Editing a nanobody against a core-binding domain protein

The target is a core-binding (CB) domain-containing protein from Oscillospiraceae, possibly a single domain of it. Its binding site is mostly helical, with a little loop, and mixes aromatic, aliphatic, polar and charged side chains.

Target sequence: MEELFKEWLANHTTLSANSVYKYSRAIVSISNDMISEKVLSASLYTITSSGDLTPLIKEIYSNASFMQKDKRGNKMYSNALNHYYDFLKER

Starting nanobody, 115 residues: QVQLQESGGGLVQAGGSLRLSCAVSGITISSYNMYWYRQAPGKQRELVAIIFRGGLTVYADSAKGRFTISRDNTKNTVYLQMDNLKPEDTAVYYCNAGSDDDDYWGQGTQVTVSS

The predicted pose of the binder on its target:
């Protein structure tokens, strides 16, 4: 899913190549943190539908560690999640 | 330029309700994630609710079951319905529009909940 997501970002947004890379890797970073916190059992890249992603996003935002990470990153992780949601919704 | 103007704040007794509005000009809110934050005196600003540009809503634990974020794209306005208010909800509430590198803030509206 990571490569498909990068391709979609490049074709459907005005993001620079660096920002496309950063957002695609942000999904990995969120996934690793949430697996460690036992919020997720697997990478978010294993999720292929927006309907399956929705409850996971809600659980992620209930996690204090994620909220601190996103604040420090100036919403980079929230932006990545929103882009991944849009990607799954449009495929 | 971009302006976010909050309204609807005020003094309310515990258990009461308020509806905050955020009127937006200069951008189209359907292209942005729209946020409500709050900041109580002596505390860090904290997230209350998000509505993603695709319509998905997300709430902080302190707001779940009591607060509802919504938007009206035709009025370019975001709302926060706050029910069963508690003294702990006393804060300045800020509207925020974010998308990638864009980050626009309102001036805030005071909500005071008396016991």
């Amino acid at each position: 899913m990571e490569e498909l997501f990068k391709e979609w970002l490049a074709n459907h947004t005005t993001l620079s190549a660096n920002s496309v890379y950063k957002y695609s890797r942000a999904i990995v970073s969120i996934s690793n943190d949430m697996i460690s916190e036992k919020v997720l059992s697997a990478s978010l890249y294993t999720i292929t539908s927006s309907g399956d992603l929705t409850p996971l996003i809600k659980e992620i935002y209930s996690n204090a560690s994620f909220m601190q990470k996103d604040k420090r990153g100036n919403k980079m992780y929230s932006n990545a999640l929103n882009h991944y949601y849009d990607f799954l919704k449009e495929r | 330029q971009v302006q976010l103007q909050e309204s609807g704040g005020g003094l309310v007794q515990a258990g009461g309700s308020l509806r905050l509005s955020c009127a937006v000009s200069g951008i189209t809110i359907s292209s942005y994630n729209m946020y409500w934050y709050r900041q109580a005196p002596g505390k860090q600003r904290e997230l209350v609710a998000i509505i993603f540009r695709g319509g998905l809503t997300v709430y902080a634990d302190s707001a779940k079951g009591r607060f509802t974020i919504s938007r009206d794209n035709t009025k370019n306005t975001v709302y926060l319905q706050m029910d069963n208010l508690k003294p702990e909800d006393t804060a300045v509430y800020y509207c925020n529009a974010g998308s990638d590198d864009d980050d626009y803030w309102g001036q805030g509206t005071q909500v005071t909940v008396s016991s």

All structures and outcomes here are computed rather than measured in an experiment. Numbering is sequential along each chain and follows no antibody scheme, and residues belong to the binder unless marked as the target's. Each design is made from, and compared with, the best one so far, called the baseline.

1. After T57M, in CDR2, the modelled interface is about as stable as before. Threonine and methionine both only graze target K58, so the longer side chain appears to find little to hold. The starting design remains the baseline.

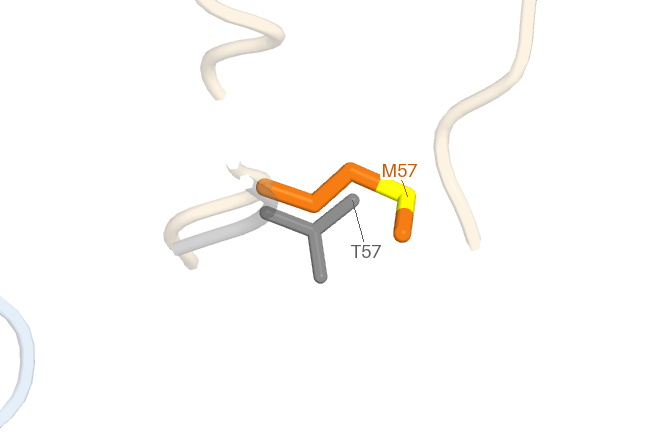
T57M is shown with the old side chain gray and the new one orange; target residues, blue in close-ups, are too distant to appear here. Throughout, dashed lines are the polar contacts of just the one model drawn; some don't hold up in repeat predictions, and the text doesn't count them.

2. Variant I50S, in CDR2, is predicted to roughly preserve affinity. Isoleucine rests against target Y61, whereas the small, polar serine scarcely reaches the ring. This particular contact seems to contribute little, and the baseline is unchanged.

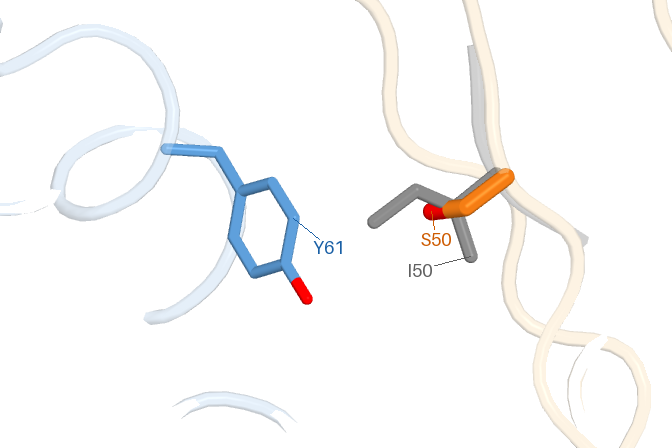
I50S is shown beside target Y61.

3. Should the binder carry D100I, in CDR3, its affinity is expected to fall sharply. The aspartate lies against target L15 and hydrogen-bonds to target Y23 and H83. Isoleucine cannot make those bonds, a likely cause of the loss, although the variant yields no reliable pose to inspect. D100 stays.

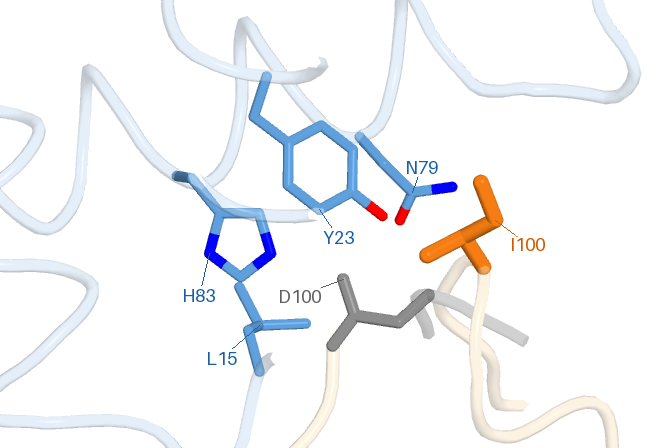
D100I is shown with target L15, Y23, N79 and H83.

4. F52V, in CDR2, is predicted to make the binder bind more tightly. Phenylalanine contacts target I57 and N82, and valine keeps only the latter. Elsewhere, the G54 backbone gains a hydrogen bond to target D86 and D100 settles against target Y23, while framework residues Y37 and L47 lose some packing. The smaller side chain may let the loops seat better. F52V enters the baseline.

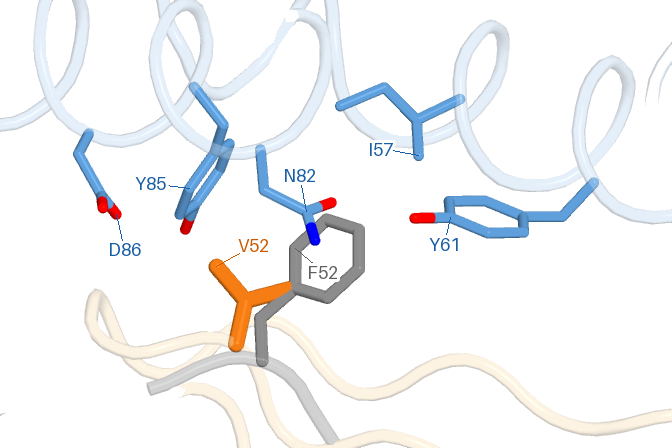
F52V is shown with target I57, Y61, N82, Y85 and D86.

5. After G54T, the modelled interface is more stable. Glycine's backbone hydrogen bonds to target D86 and K89 give way to threonine packing against target Y85, and the pose shifts. V52 moves from target N82 to target Y61, N33 and R53 gain hydrogen bonds to target N82, and I50 and L56 lose some packing. The benefit may come from covering the tyrosine ring, from the new seating, or both. G54T is carried forward.

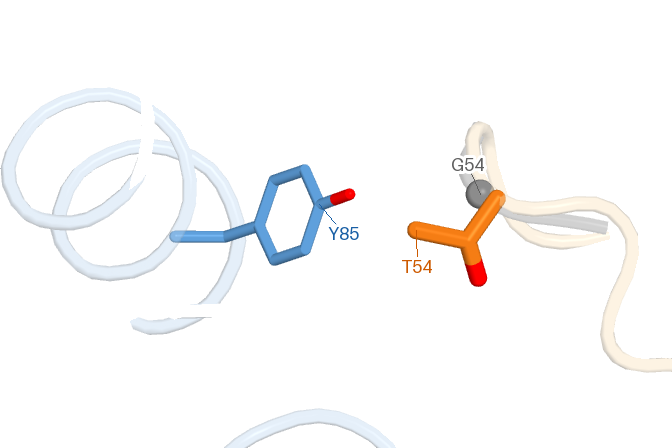
G54T is shown beside target Y85, with the old binder laid onto the new pose.

6. Variant S99I, in CDR3, is predicted to lower affinity. Either side chain only brushes target N79. Elsewhere, R53 loses its hydrogen bond to the backbone of target N82 and L56 leaves target I57, but new polar contacts also form, so the contacts give no clear explanation. The baseline stands.

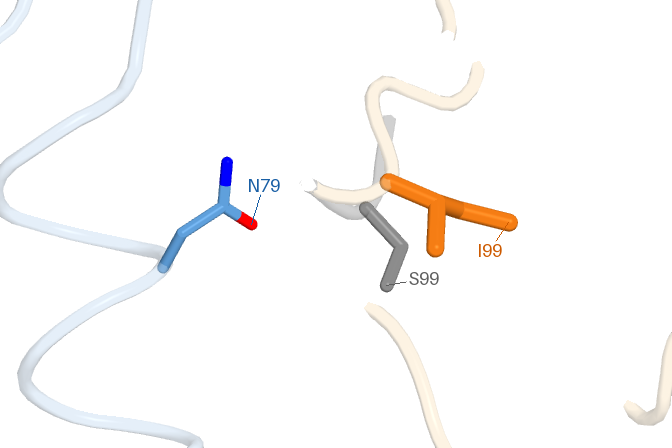
S99I is shown beside target N79.

7. Should the binder carry R53Y, in CDR2, its predicted affinity drops steeply. Tyrosine keeps arginine's contacts with target N82, but replaces the salt bridge to target D86 with packing and a neutral hydrogen bond. A rigid ring may suit this spot poorly, especially when nothing makes up for the lost charge pairing. The edit is discarded.

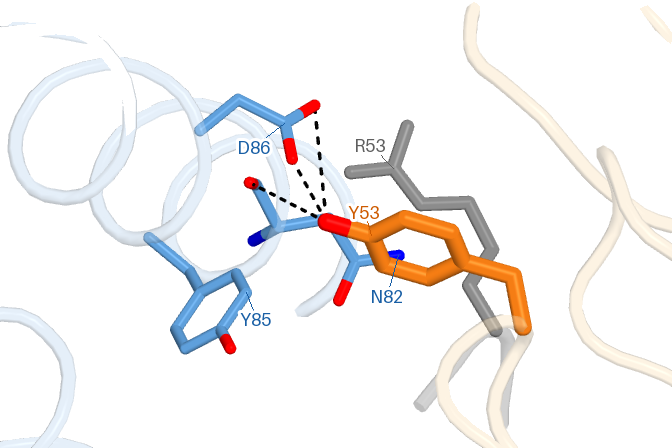
R53Y is shown with target N82, Y85 and D86.

8. R53H+L56W+N96G is predicted to make binding far weaker. In the baseline, R53 pairs with target D86, L56 lies across target I57, K58 and Y61, and N96 hydrogen-bonds to target K75. The variant cannot be placed on the target with confidence. Lost polar contacts and crowding by tryptophan are both plausible, but no single edit can be blamed, and none is kept.

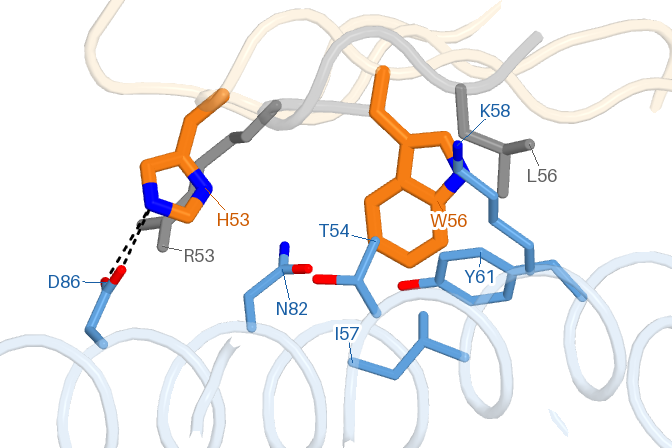
L56W and R53H are shown with target T54, I57, K58, Y61, N82 and D86.

9. After S31R+R53N+S99I, the modelled interface is more stable. In CDR1, S31 has no consistent partner, whereas R31 forms a salt bridge with target E90 and a backbone hydrogen bond to target N82. N53 gives up the bridge to target D86 but packs against and hydrogen-bonds to target N82, while I99 remains peripheral. N33 and Y35 gain hydrogen bonds to target Y61 and S78, respectively. Since S99I alone was unfavorable, relocating the positive charge is a reasonable explanation, though it is not isolated. All three edits enter the baseline.

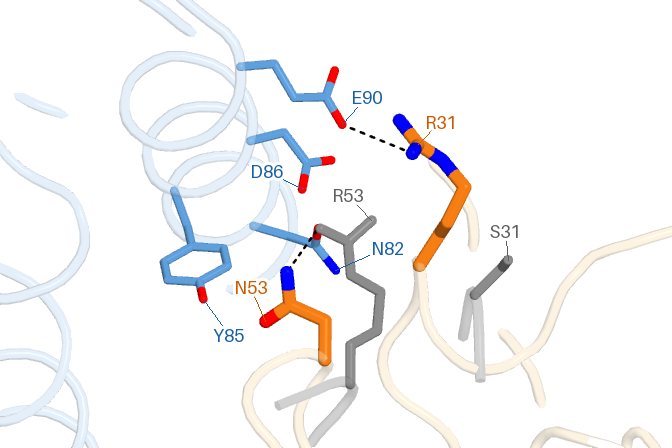
R53N and S31R are shown with target N82, Y85, D86 and E90.

10. Variant N33K, in CDR1, is computed to lower affinity. Asparagine hydrogen-bonds to target Y61 and N82, while the longer lysine reaches target S78 and N79 instead. N96 and D103 both lose their hold on target K75, although Y37 gains a hydrogen bond to it. An added positive charge may disturb the network around that target lysine. N33 stays.

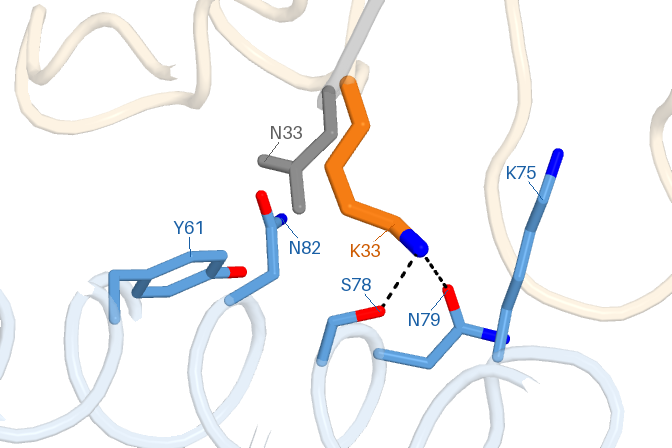
N33K is shown with target Y61, K75, S78, N79 and N82.

11. Should the binder carry Y35N, in CDR1, its affinity is expected to fall. Tyrosine lies against target K75 and hydrogen-bonds to target S78, whereas asparagine retains only a glancing contact with the lysine. A short amide probably cannot replace a ring that covers the lysine's hydrocarbon stem. Y35 stays.

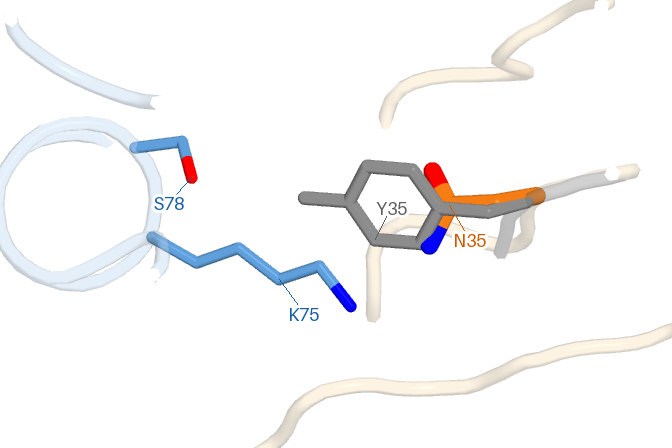
Y35N is shown with target K75 and S78.

12. G98Y, in CDR3, is predicted to weaken binding. Glycine hardly meets target K75 and N79, and tyrosine packs against both. However, D100 loses its packing and hydrogen bond with target Y23, while D101 takes up bonds to target S19 and Y23. The ring seems to gain its contacts by displacing the loop from a better arrangement. The edit is dropped.

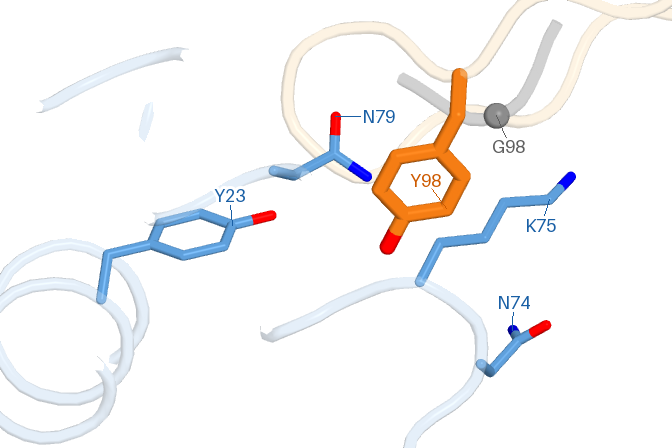
G98Y is shown with target Y23, N74, K75 and N79.

13. After V52T+N53K+G98D, the modelled interface is less stable. T52 keeps valine's contact with target Y61, K53 forms a salt bridge with target D86, and D98 forms another with target K75. Against this, hydrogen bonds from positions 31 and 53 to target N82 disappear, as does the packing of L56 against target I57. The new charge pairs apparently do not repay the losses, which cannot be assigned to one edit. The baseline stands.

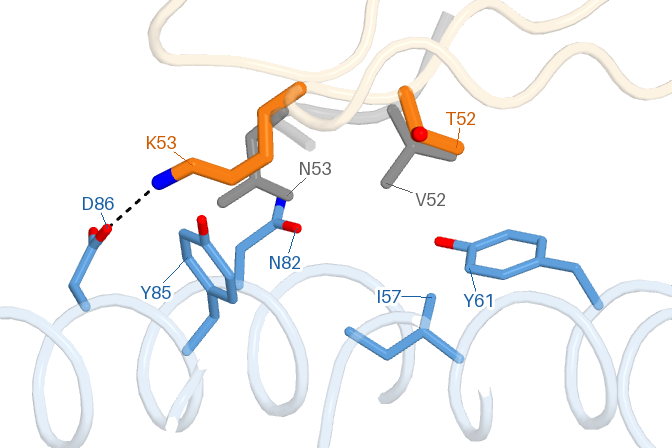
N53K and V52T are shown with target I57, Y61, N82, Y85 and D86.

14. Variant N33L+L56G+D100Y is predicted to lower affinity greatly, and no dependable pose emerges. The edits remove the amide that bonds to target Y61 and N82, the leucine that covers target I57, K58 and Y61, and the carboxylate that bonds to target Y23 and H83. Design 3 suggests that losing D100 could suffice, but the effects are not separated here. None is kept.

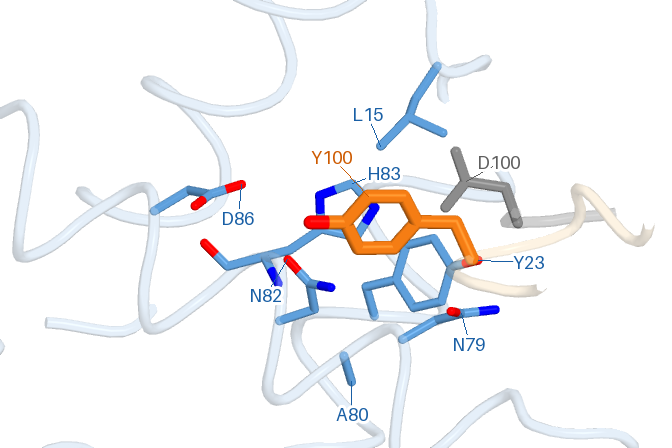
D100Y is shown on the earlier design's pose, among target residues including L15, Y23, N79 and H83.

15. Should the binder carry D101S, in CDR3, its predicted affinity holds about steady. Aspartate only skims target S19, and serine has no lasting contact. Unlike its neighbor D100, this acidic residue appears dispensable. The baseline is unchanged.

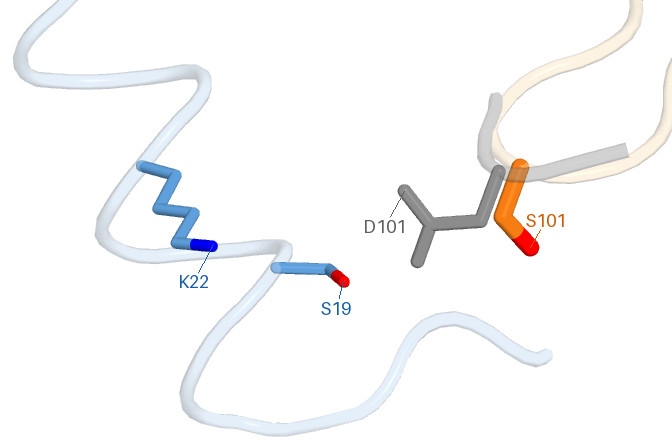
D101S is shown with target S19 and K22.

16. G98D on its own is predicted to make the binder bind less tightly. Aspartate presses against target K75 without forming a salt bridge. Y37 gains a hydrogen bond to that lysine, but R31 and N53 lose theirs to target N82, and Y35 its bond to target S78. Taken with G98Y, this suggests that the position needs glycine's small size or backbone freedom. G98 stays.

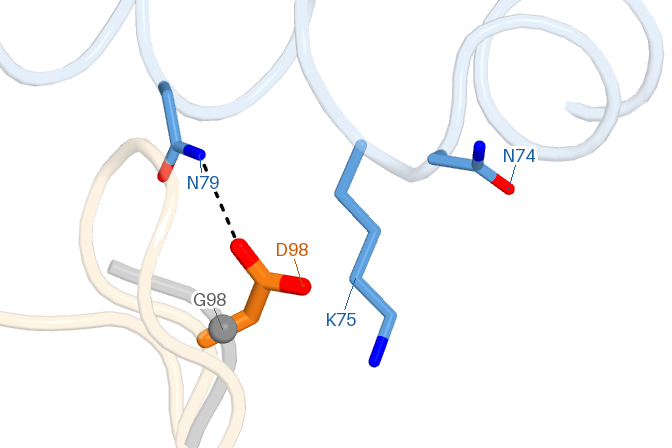
G98D is shown with target N74, K75 and N79.

17. After Y32H, in CDR1, the modelled interface is more stable. Both rings make only marginal contact with target N82. The D100 backbone regains a hydrogen bond to target N79 that was lost in design 9, while Y35 loses its bond to target S78. The effect may be indirect, as the local contacts do not explain it. Y32H enters the baseline.

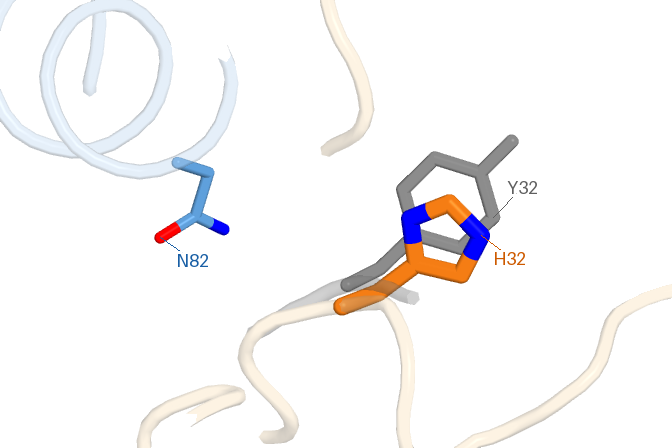
Y32H is shown beside target N82.

18. Variant R31T+L56I+G98D is computed to lower affinity greatly. In this baseline R31 forms salt bridges with target D86 and E90, and threonine engages neither. I56 keeps leucine's contacts with target I57 and K58 but misses target Y61. D98 meets target K75 and N79, while D103 loses its salt bridge to that lysine. G98D was already unfavorable alone, and the other edits may deepen the loss. All are discarded.

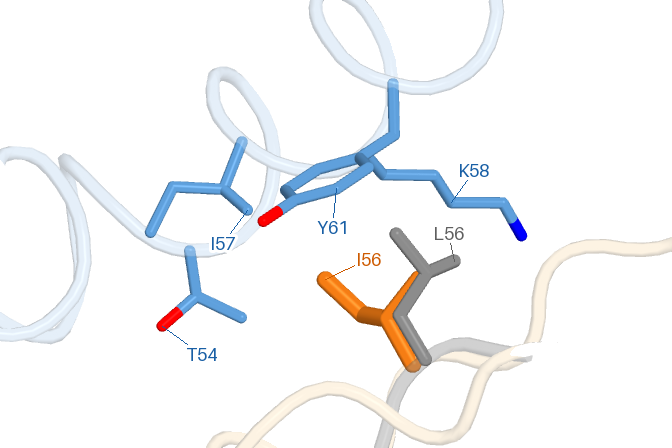
L56I is shown with target T54, I57, K58 and Y61.

19. Should the binder carry R31T+N53H+V58F, its affinity is expected to fall sharply. The R31 salt bridges vanish again. H53 adds contacts with target Y85 and D86, and F58 reaches target K58 as well as target Y61, but L56 comes away from target I57 and Y61. Lost charge pairing and crowding of the leucine are both plausible causes, though neither is isolated. The baseline stands.

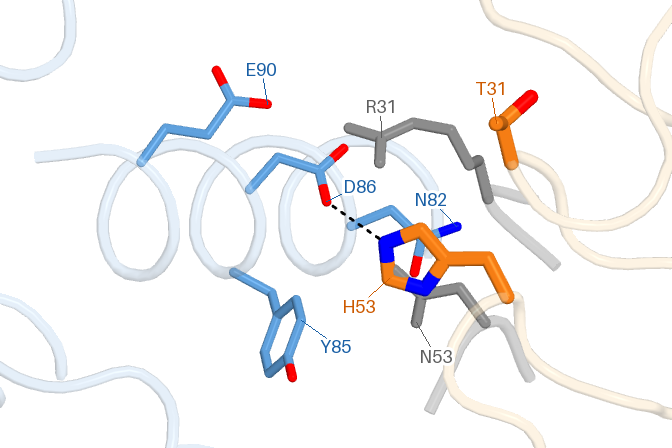
N53H and R31T are shown with target N82, Y85, D86 and E90.

The best design overall is design 17, which carries S31R+Y32H+F52V+R53N+G54T+S99I. Its interface is modelled with confidence, and it is predicted to bind far better than the starting nanobody.

Final sequence: QVQLQESGGGLVQAGGSLRLSCAVSGITISRHNMYWYRQAPGKQRELVAIIVNTGLTVYADSAKGRFTISRDNTKNTVYLQMDNLKPEDTAVYYCNAGIDDDDYWGQGTQVTVSS

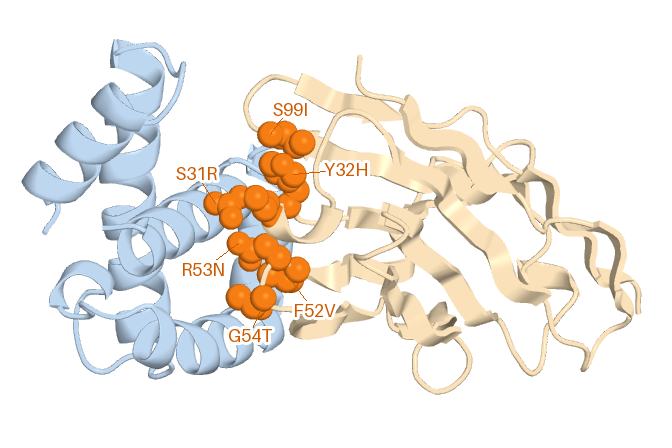
The final complex is shown with the target pale blue, the binder pale orange and the side chains that differ from the start as orange spheres.

The predictions favor a binder that matches each part of this site with suitable chemistry. In CDR3, they favor aspartate at 100, bonded to target Y23 and H83, and glycine at 98. Target K75 is held by the ring of Y35, the amide of N96 and the charge of D103. The acidic target residues D86 and E90 appear to want a positive partner, which arginine at 31 supplies in the best design.

Around target Y61, N82 and Y85, the predictions favor compact side chains: asparagine at 33, valine at 52, threonine at 54 and, alongside R31, asparagine at 53. L56 and V58 provide hydrophobic cover for target Y61, although they are only ever edited in combinations. Histidine is preferred to tyrosine at 32 for reasons that remain unclear, and positions 50, 57 and 101 tolerate the substitutions tried.

The changes to avoid are a hydrophobic residue at 100, a bulky or acidic one at 98, a ring at 53, lysine at 33, loss of the ring at 35 and probably loss of arginine at 31. Several designs gain contacts at the edited position and still lose predicted affinity, so each new contact has to be weighed against those it displaces.